# Refining an antibody Fv against diphthamide biosynthesis protein 3

The target is diphthamide biosynthesis protein 3: INCSKMTVFHDEVEIEDFEYDEETETYYFPCPCGDRFAITKEDLENGEEVATCPSCSLIVRVIYDKEQFMCGEVIEAPKTSENKLELAQS

The starting Fv is: VH: QVQLVQSGAEVKKPGASVKVSCKASGYTFTNVYMNWVRQAPGQGLEWMGEIFIDEDITYYDEKFQGRVTMTRDTSISTAYMELSRLRSDDTAVYYCARSESLSSRAMDYWGQGTTVTVSS VL: DIQMTQSPSFLSASVGDRVTITCRASQSVSRLLAWYQQKPEKAPKRLIYKASTLESGVPSRFSGSGSGTEFTLTISSLQPEDFATYYCQQDYWGPFTFGQGTKLEIK

The predicted pose of the binder on its target:
Amino acid sequence: INCSKMTVFHDEVEIEDFEYDEETETYYFPCPCGDRFAITKEDLENGEEVATCPSCSLIVRVIYDKEQFMCGEVIEAPKTSENKLELAQS
Amino acid sequence: QVQLVQSGAEVKKPGASVKVSCKASGYTFTNVYMNWVRQAPGQGLEWMGEIFIDEDITYYDEKFQGRVTMTRDTSISTAYMELSRLRSDDTAVYYCARSESLSSRAMDYWGQGTTVTVSS
Amino acid sequence: DIQMTQSPSFLSASVGDRVTITCRASQSVSRLLAWYQQKPEKAPKRLIYKASTLESGVPSRFSGSGSGTEFTLTISSLQPEDFATYYCQQDYWGPFTFGQGTKLEIK
Repeated sequence: INCSKMTVFHDEVEIEDFEYDEETETYYFPCPCGDRFAITKEDLENGEEVATCPSCSLIVRVIYDKEQFMCGEVIEAPKTSENKLELAQS
Repeated sequence: QVQLVQSGAEVKKPGASVKVSCKASGYTFTNVYMNWVRQAPGQGLEWMGEIFIDEDITYYDEKFQGRVTMTRDTSISTAYMELSRLRSDDTAVYYCARSESLSSRAMDYWGQGTTVTVSS
Repeated sequence: DIQMTQSPSFLSASVGDRVTITCRASQSVSRLLAWYQQKPEKAPKRLIYKASTLESGVPSRFSGSGSGTEFTLTISSLQPEDFATYYCQQDYWGPFTFGQGTKLEIK
């Protein structure tokens, strides 16, 4: 199968477990590779749920209340199945 | 029922190596970490390192970097820890222990321990 | 590395007592803190993970609290089977370090 519909998250992590850095407006969570998964406040406000590591291809799904981060806009388009990111080695 | 069964006790001379095995059963041996933790006689627990089973990716405490190798053979659901250039202060019980989640890396199941004695 | 410091290192108490063991991290570990019980000649057993989540099958007299750098394990009414050594462990940043342990003995 050559379809890339399956996004394989290494894990799912609740936003409450991330640490927020106000200077960069970014949420961080430690990665098994020794670096950090990152997702910005802006990404969360836009409905993004994928946190990525700059040093490896691992990704995690961020569990959060999307309505809490919305900018007040109504998103009418159907959500596609999953964001596609390459599975990283851990 | 999850079980981690380790290889038997070892007696080694200084300078030798030891390789401890940890055979897993009762769960699918994928998408998990295997940790190795040691405990010297009368002492506390010391985390040595981990291996992510699916990708053969390791992370070691600096104290053991260069002397420890963690591997696995997924065909027989077995993890291994090898410690080289043994010294008398490596005498300890060595445990394997599983963890499943990034947000709960605490070890939910432990092997019975393998006693390694390093003496002249 | 994150240093984990337990207090006290040794505690003598009677059946029925309420005891509290504390664990301090040298830097924040969020909620990613576990507590283990170890009896002589046995592997450790996880009691609590994510600071306050009780492991299945662990009696409700055990509870955990805290976040960031300060954490506690509480046993509300000691039973004879609770005399053991207790360890905290942070599981936020590798290496996943343990506290030095608290030996709880019967008075």

All structures and binding outcomes here are computed predictions, and none comes from an experiment.

## HC CDR-H2 and its neighbors

Design 1 combines I57T and S103I in the heavy chain. (Each chain is numbered sequentially; HC and LC mark heavy- and light-chain residues, and unmarked residues are the target's.) HC I57 has no lasting target contact, while HC S103 grazes D11, E12, V13, D17 and F29. The pair is predicted to weaken binding, so the starting Fv remains the parent, the best design so far. No reliable pose emerges to explain the loss.

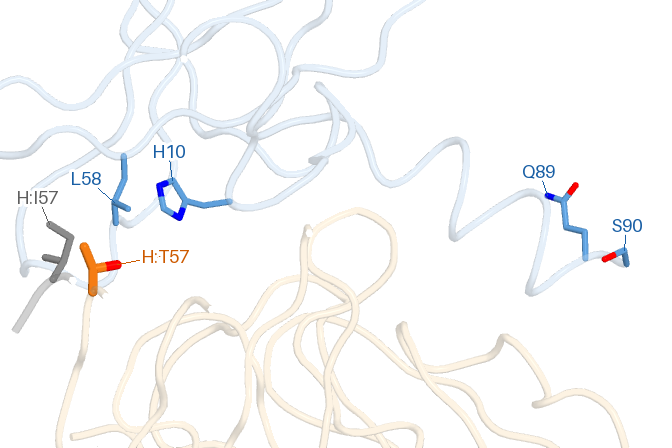
HC I57T, with the old side chain gray, the new one orange, and target residues including H10 and L58 blue. Dashes in these pictures mark polar contacts in a single prediction; the text goes by what most predictions agree on, which may be fewer bonds.

Design 2 makes HC Y59F, removing the hydroxyl from a ring that brushes P32. Predicted affinity is essentially unchanged, and the parent stays. The pose shifts, leaving phenylalanine lightly against P32 and G34, so the hydroxyl seems dispensable here.

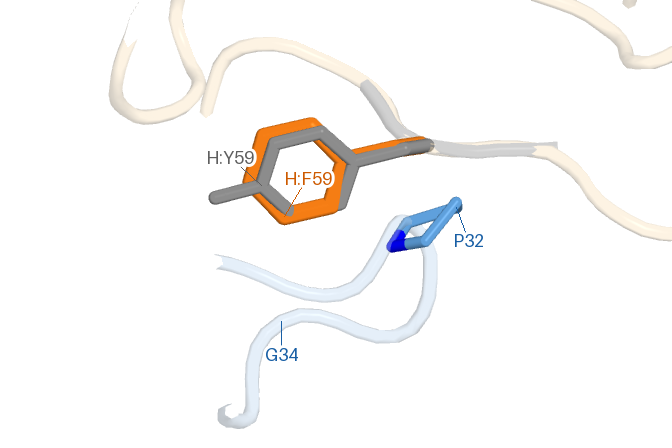
HC Y59F beside target P32 and G34, with the old binder overlaid on the new pose.

Design 3 introduces HC F52T where the ring rests against H10. The mutation is predicted to strengthen binding and is carried forward. In a shifted pose, threonine packs against P32, while HC E55 gains a hydrogen bond to H10 and contact with L58. The benefit may lie in this rearrangement more than in threonine itself.

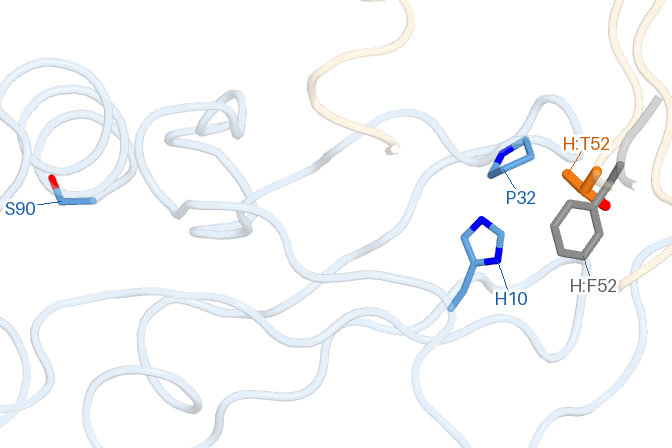
HC F52T with target H10 and P32.

## LC CDR-L1 at D17 and F29

Design 4 pairs LC S30V with LC L32Y. The serine skims E16 and D17, and the leucine lies against F29. Predicted affinity increases, and both mutations enter the parent. LC Y32 keeps the F29 contact while packing against D17 and hydrogen-bonding to it. LC V30 only grazes D17, and HC Y59 gains contact with C33. Tyrosine plausibly suits a site with an aromatic ring beside a carboxylate, although this design cannot apportion the credit.

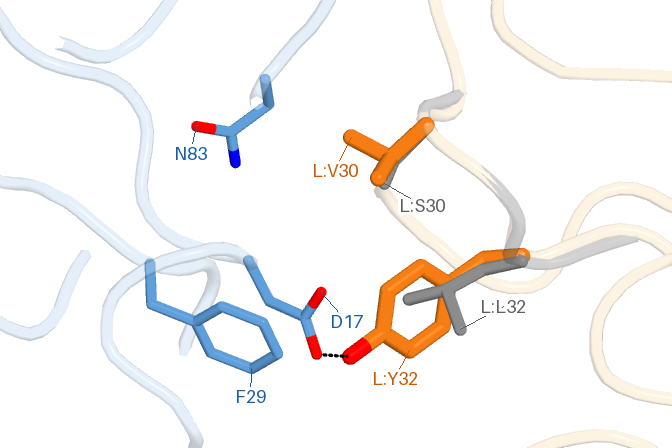
LC L32Y and LC S30V near target D17 and F29, with the old binder overlaid on the new pose.

## The surface around H10 and P32

Design 5 makes HC T52Y, replacing a threonine that now touches both H10 and P32. Predicted binding holds level, and the parent is retained. Tyrosine packs against H10 and hydrogen-bonds to it, but HC E55 loses its H10 bond and L58 contact. One set of interactions apparently substitutes for the other.

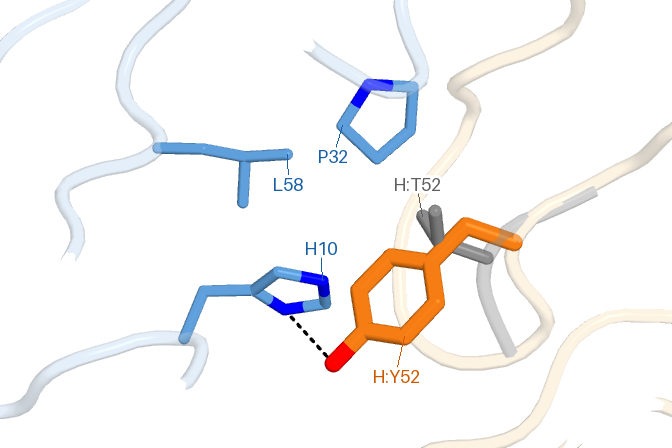
HC T52Y among target H10, P32 and L58.

Design 6 combines HC N31D and LC G94Y, at positions with no persistent target contact. The result is a predicted loss, and neither is kept. HC D31 stays out of contact, while LC Y94 reaches P32 and HC Y59 loses C33. The added ring may disturb nearby packing, but the new charge could also matter.

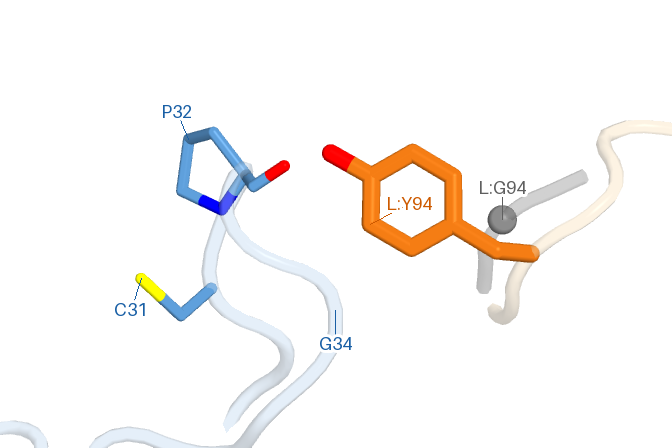
LC G94Y with target C31, P32 and G34.

Design 7 makes LC G94Y alone, at the same noncontacting glycine in CDR-L3. It is predicted to destabilize the complex and is set aside. Tyrosine meets P32 and G34, but HC Y59 again loses C33, and LC Y92 loses E19. In this parent, accommodating the ring seems to cost more than it returns.

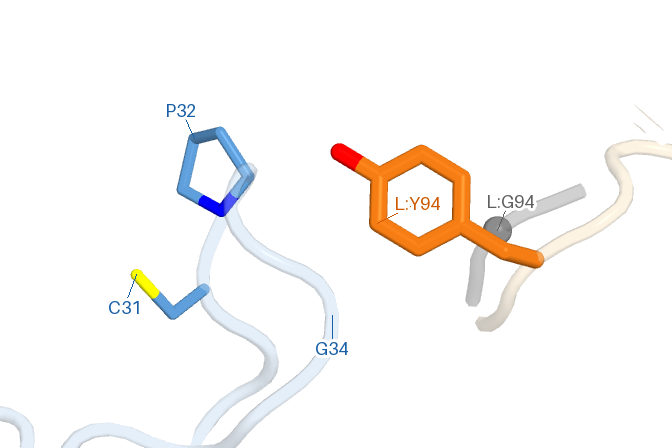
LC G94Y beside target C31, P32 and G34.

Design 8 joins HC E55L to HC S104R. The glutamate hydrogen-bonds to H10 and lies against L58, while the serine has no regular target partner. Predicted affinity decreases, so the parent stands. Leucine keeps L58 but cannot form the hydrogen bond, and arginine finds no lasting contact. HC T52 also loses P32, and HC Y59 loses C33. Removing a polar partner of H10 is a plausible cause, though it is not isolated.

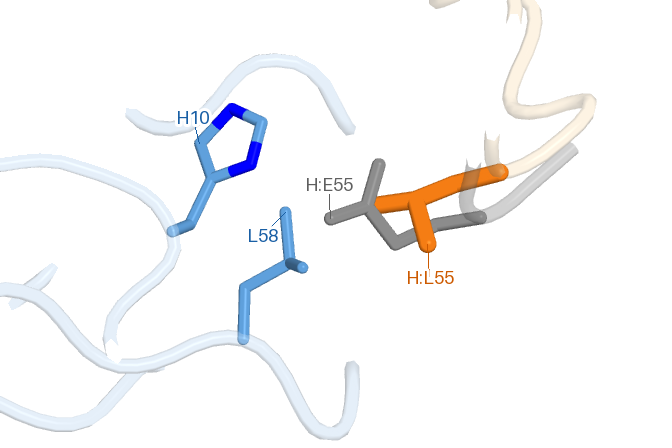
HC E55L with target H10 and L58.

Design 9 makes HC Y33I in CDR-H1, where tyrosine hydrogen-bonds to H10 and packs against H10 and P32. This is predicted to weaken binding and is dropped. Isoleucine scarcely reaches H10. HC S103 gains a backbone hydrogen bond to D11, but HC L102 loses V13 and LC Y92 loses E19. The shorter aliphatic side chain probably lacks the reach and polarity this site favors.

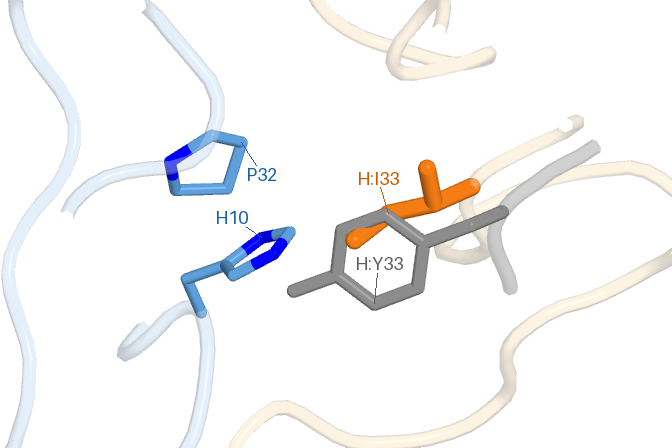
HC Y33I with target H10 and P32.

Design 10 reverses a charge with HC E50R, at a residue resting against P32. There is no appreciable predicted gain or loss, and glutamate stays. Arginine keeps that packing and hydrogen-bonds to the P32 backbone. HC R105 gains contact with F29 as HC Y59 loses C33, so the changes may offset one another.

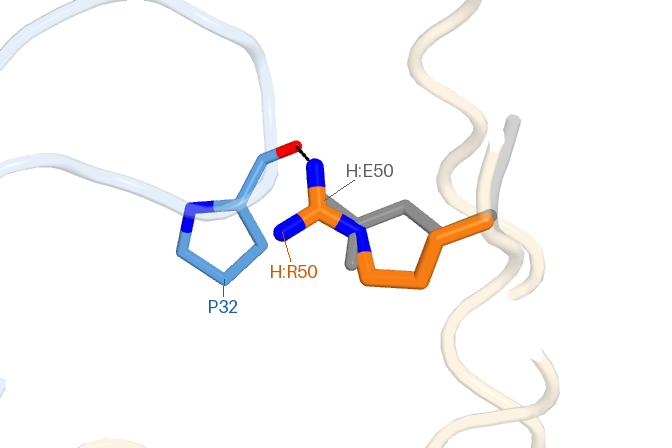
HC E50R beside target P32.

## The cysteine patch and HC CDR-H3

Design 11 combines HC Y59E and HC S101F. The tyrosine lies against C33 and G34, and the serine brushes D11. Together the mutations are predicted to destabilize the complex, and both are discarded. Glutamate only skims C31, P32 and G34, while phenylalanine meets H10 and HC L102 loses its contact there. Either a charge on this uncharged patch or competition for H10 could be responsible.

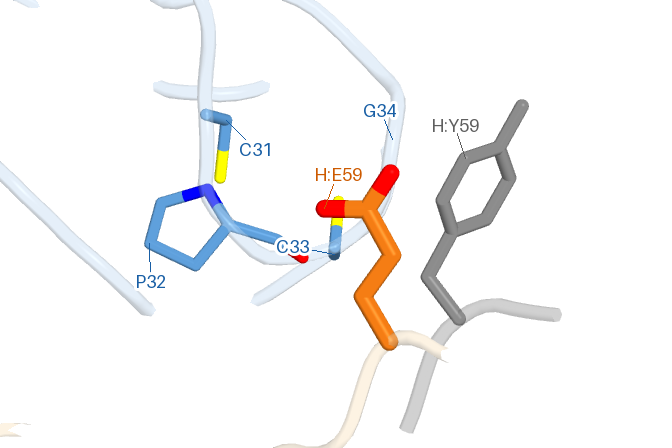
HC Y59E along target C31, P32, C33 and G34.

Design 12 makes HC I57M and HC R105F. The isoleucine now sits against C33, C56 and L58, while the arginine lightly touches P32. Predicted affinity falls, leaving the parent in place. Methionine keeps the same partners, and phenylalanine makes no stable contact. These small differences do not clearly explain the loss.

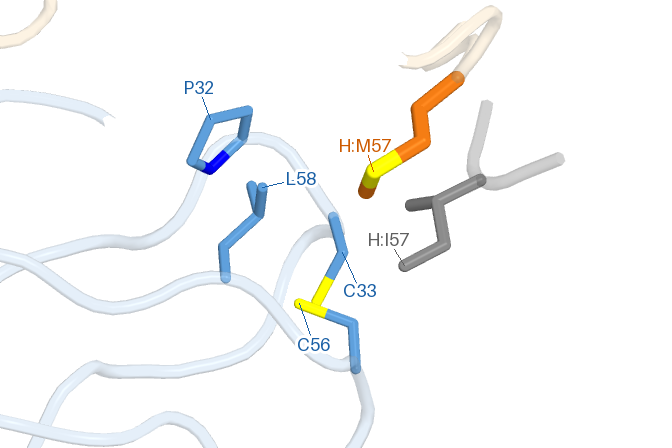
HC I57M with target P32, C33, C56 and L58.

## The LC loops and HC CDR-H3 around F29

Design 13 pairs HC A106G with LC V30I. The alanine has no consistent target contact, and the valine grazes D17. The pair is predicted to stabilize the complex, and this design becomes the parent. Isoleucine packs against D17, while glycine remains out of contact. Longer reach at LC 30 may help, as may greater freedom in CDR-H3, but the effects cannot be separated.

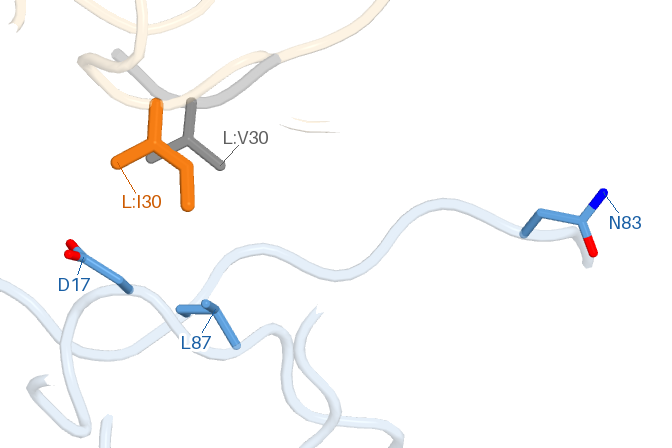
LC V30I with target D17, N83 and L87.

Design 14 introduces LC R31N. This arginine forms salt bridges with E14 and D17 in the starting complex but has no lasting contact in the current parent. Predicted affinity hardly moves, and the mutation is not adopted. Asparagine is equally disengaged, suggesting that the position now contributes little.

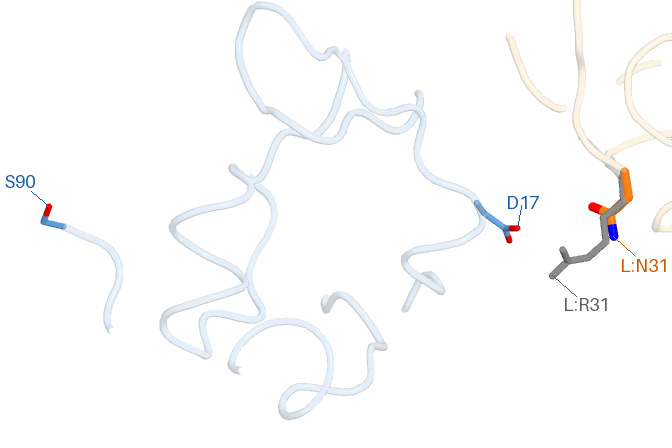
LC R31N with target D17 and S90.

Design 15 is the reversion LC Y32L, replacing the ring that touches F29 and D17 and hydrogen-bonds to the latter. A predicted loss follows, so tyrosine stays. Leucine retains only F29. LC Y92 also loses its bond to the D17 backbone and its E19 contact, and HC I57 loses C56. This single mutation supports the inference that tyrosine both secures D17 and steadies neighboring contacts.

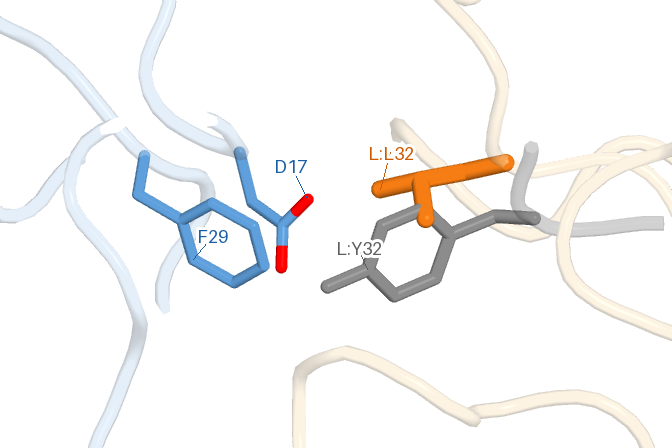
LC Y32L with target D17 and F29.

Design 16 combines HC L102M with LC Y32Q. The leucine nestles among H10, D11, V13, F29, P32 and F37, with a backbone hydrogen bond to D11, while the tyrosine spans D17 and F29. The combination is predicted to weaken binding and is not kept. Methionine preserves the leucine's contacts, but glutamine merely brushes D17, and HC I57 loses C56. The missing ring is the likelier cause, although methionine may carry its own cost.

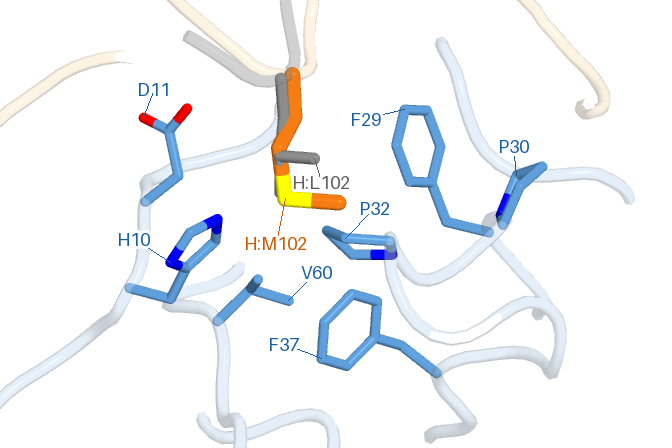
HC L102M among target residues including H10, D11, F29, P32 and F37.

Design 17 makes LC G94Y in the current parent, where the glycine still has no regular target partner. Predicted affinity increases, and the mutation is carried forward. The ring now lies along P30, C31 and P32. HC Y33 gains a hydrogen bond to D11 and LC W93 reaches E19, although HC Y33 loses P32, HC L102 loses H10 and LC I30 loses D17. Only HC A106G and LC V30I distinguish this sequence from design 7, so one or both presumably let the ring settle more favorably.

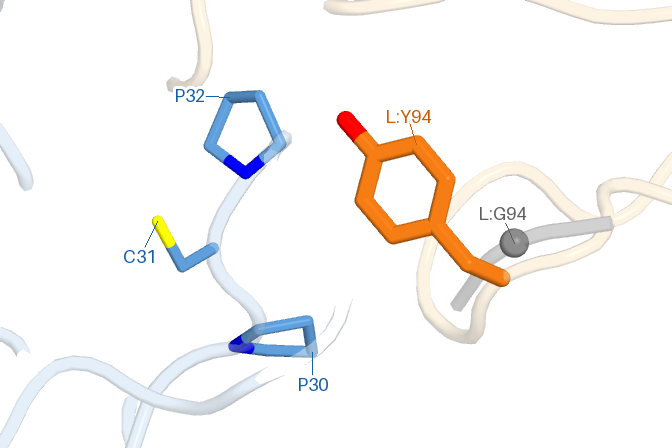
LC G94Y with target P30, C31 and P32.

Design 18 pairs HC S103V with LC Y32F. The serine grazes E12, and the tyrosine still packs against D17 and F29 and hydrogen-bonds to D17. The predicted loss is large, and the parent stands. Valine packs against V13, while phenylalanine keeps the ring contacts without the hydrogen bond. LC Y92 loses F29 and the D17 backbone but bonds to E19, HC Y33 trades its D11 bond for P32 contact, and HC L102 regains H10. Added packing apparently cannot replace the lost polar interactions, though neither mutation can be blamed alone.

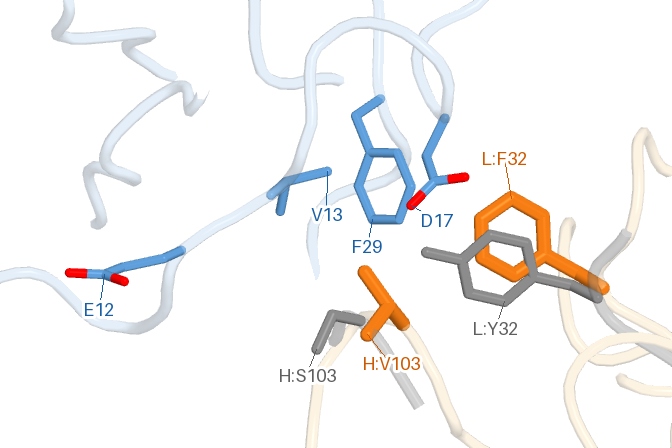
LC Y32F and HC S103V with target E12, V13, D17 and F29.

## The whole interface

Design 17 is the best overall, carrying HC F52T and HC A106G with LC S30I, LC L32Y and LC G94Y. Its interface is modelled with confidence, and its predicted binding is far stronger than that of the starting Fv.

Its sequence is: VH: QVQLVQSGAEVKKPGASVKVSCKASGYTFTNVYMNWVRQAPGQGLEWMGEITIDEDITYYDEKFQGRVTMTRDTSISTAYMELSRLRSDDTAVYYCARSESLSSRGMDYWGQGTTVTVSS VL: DIQMTQSPSFLSASVGDRVTITCRASQSVIRYLAWYQQKPEKAPKRLIYKASTLESGVPSRFSGSGSGTEFTLTISSLQPEDFATYYCQQDYWYPFTFGQGTKLEIK

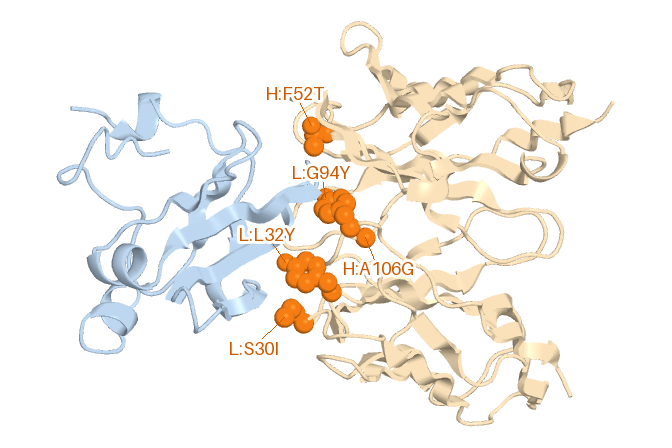
The final complex, with the target pale blue, the binder pale orange, and side chains that differ from the start as orange spheres.

The predictions favor a hydrophobic center bordered by hydrogen bonds. HC L102 supplies the nonpolar side chain against V13, F29 and F37, along with a backbone bond to D11. LC 32 favors tyrosine, which spans F29 and D17, supported by LC Y92 and a salt bridge from LC K50 to D17. H10 is served by the hydrogen-bonding side chains of HC Y33 and HC E55, with threonine at HC 52, where tyrosine does about as well. HC I57 and HC Y59 provide uncharged packing around C33, G34 and L58. HC R105, LC W93 and LC Y94 gather around P30, although LC Y94 helps only in the parent carrying HC G106 and LC I30.

The predictions argue against replacing HC Y33 or LC Y32 with aliphatic residues. More tentatively, because the evidence comes from paired mutations, they disfavor removing the LC Y32 hydroxyl, making HC 55 nonpolar, placing an acid at HC 59, or putting a branched hydrophobic residue at HC 103.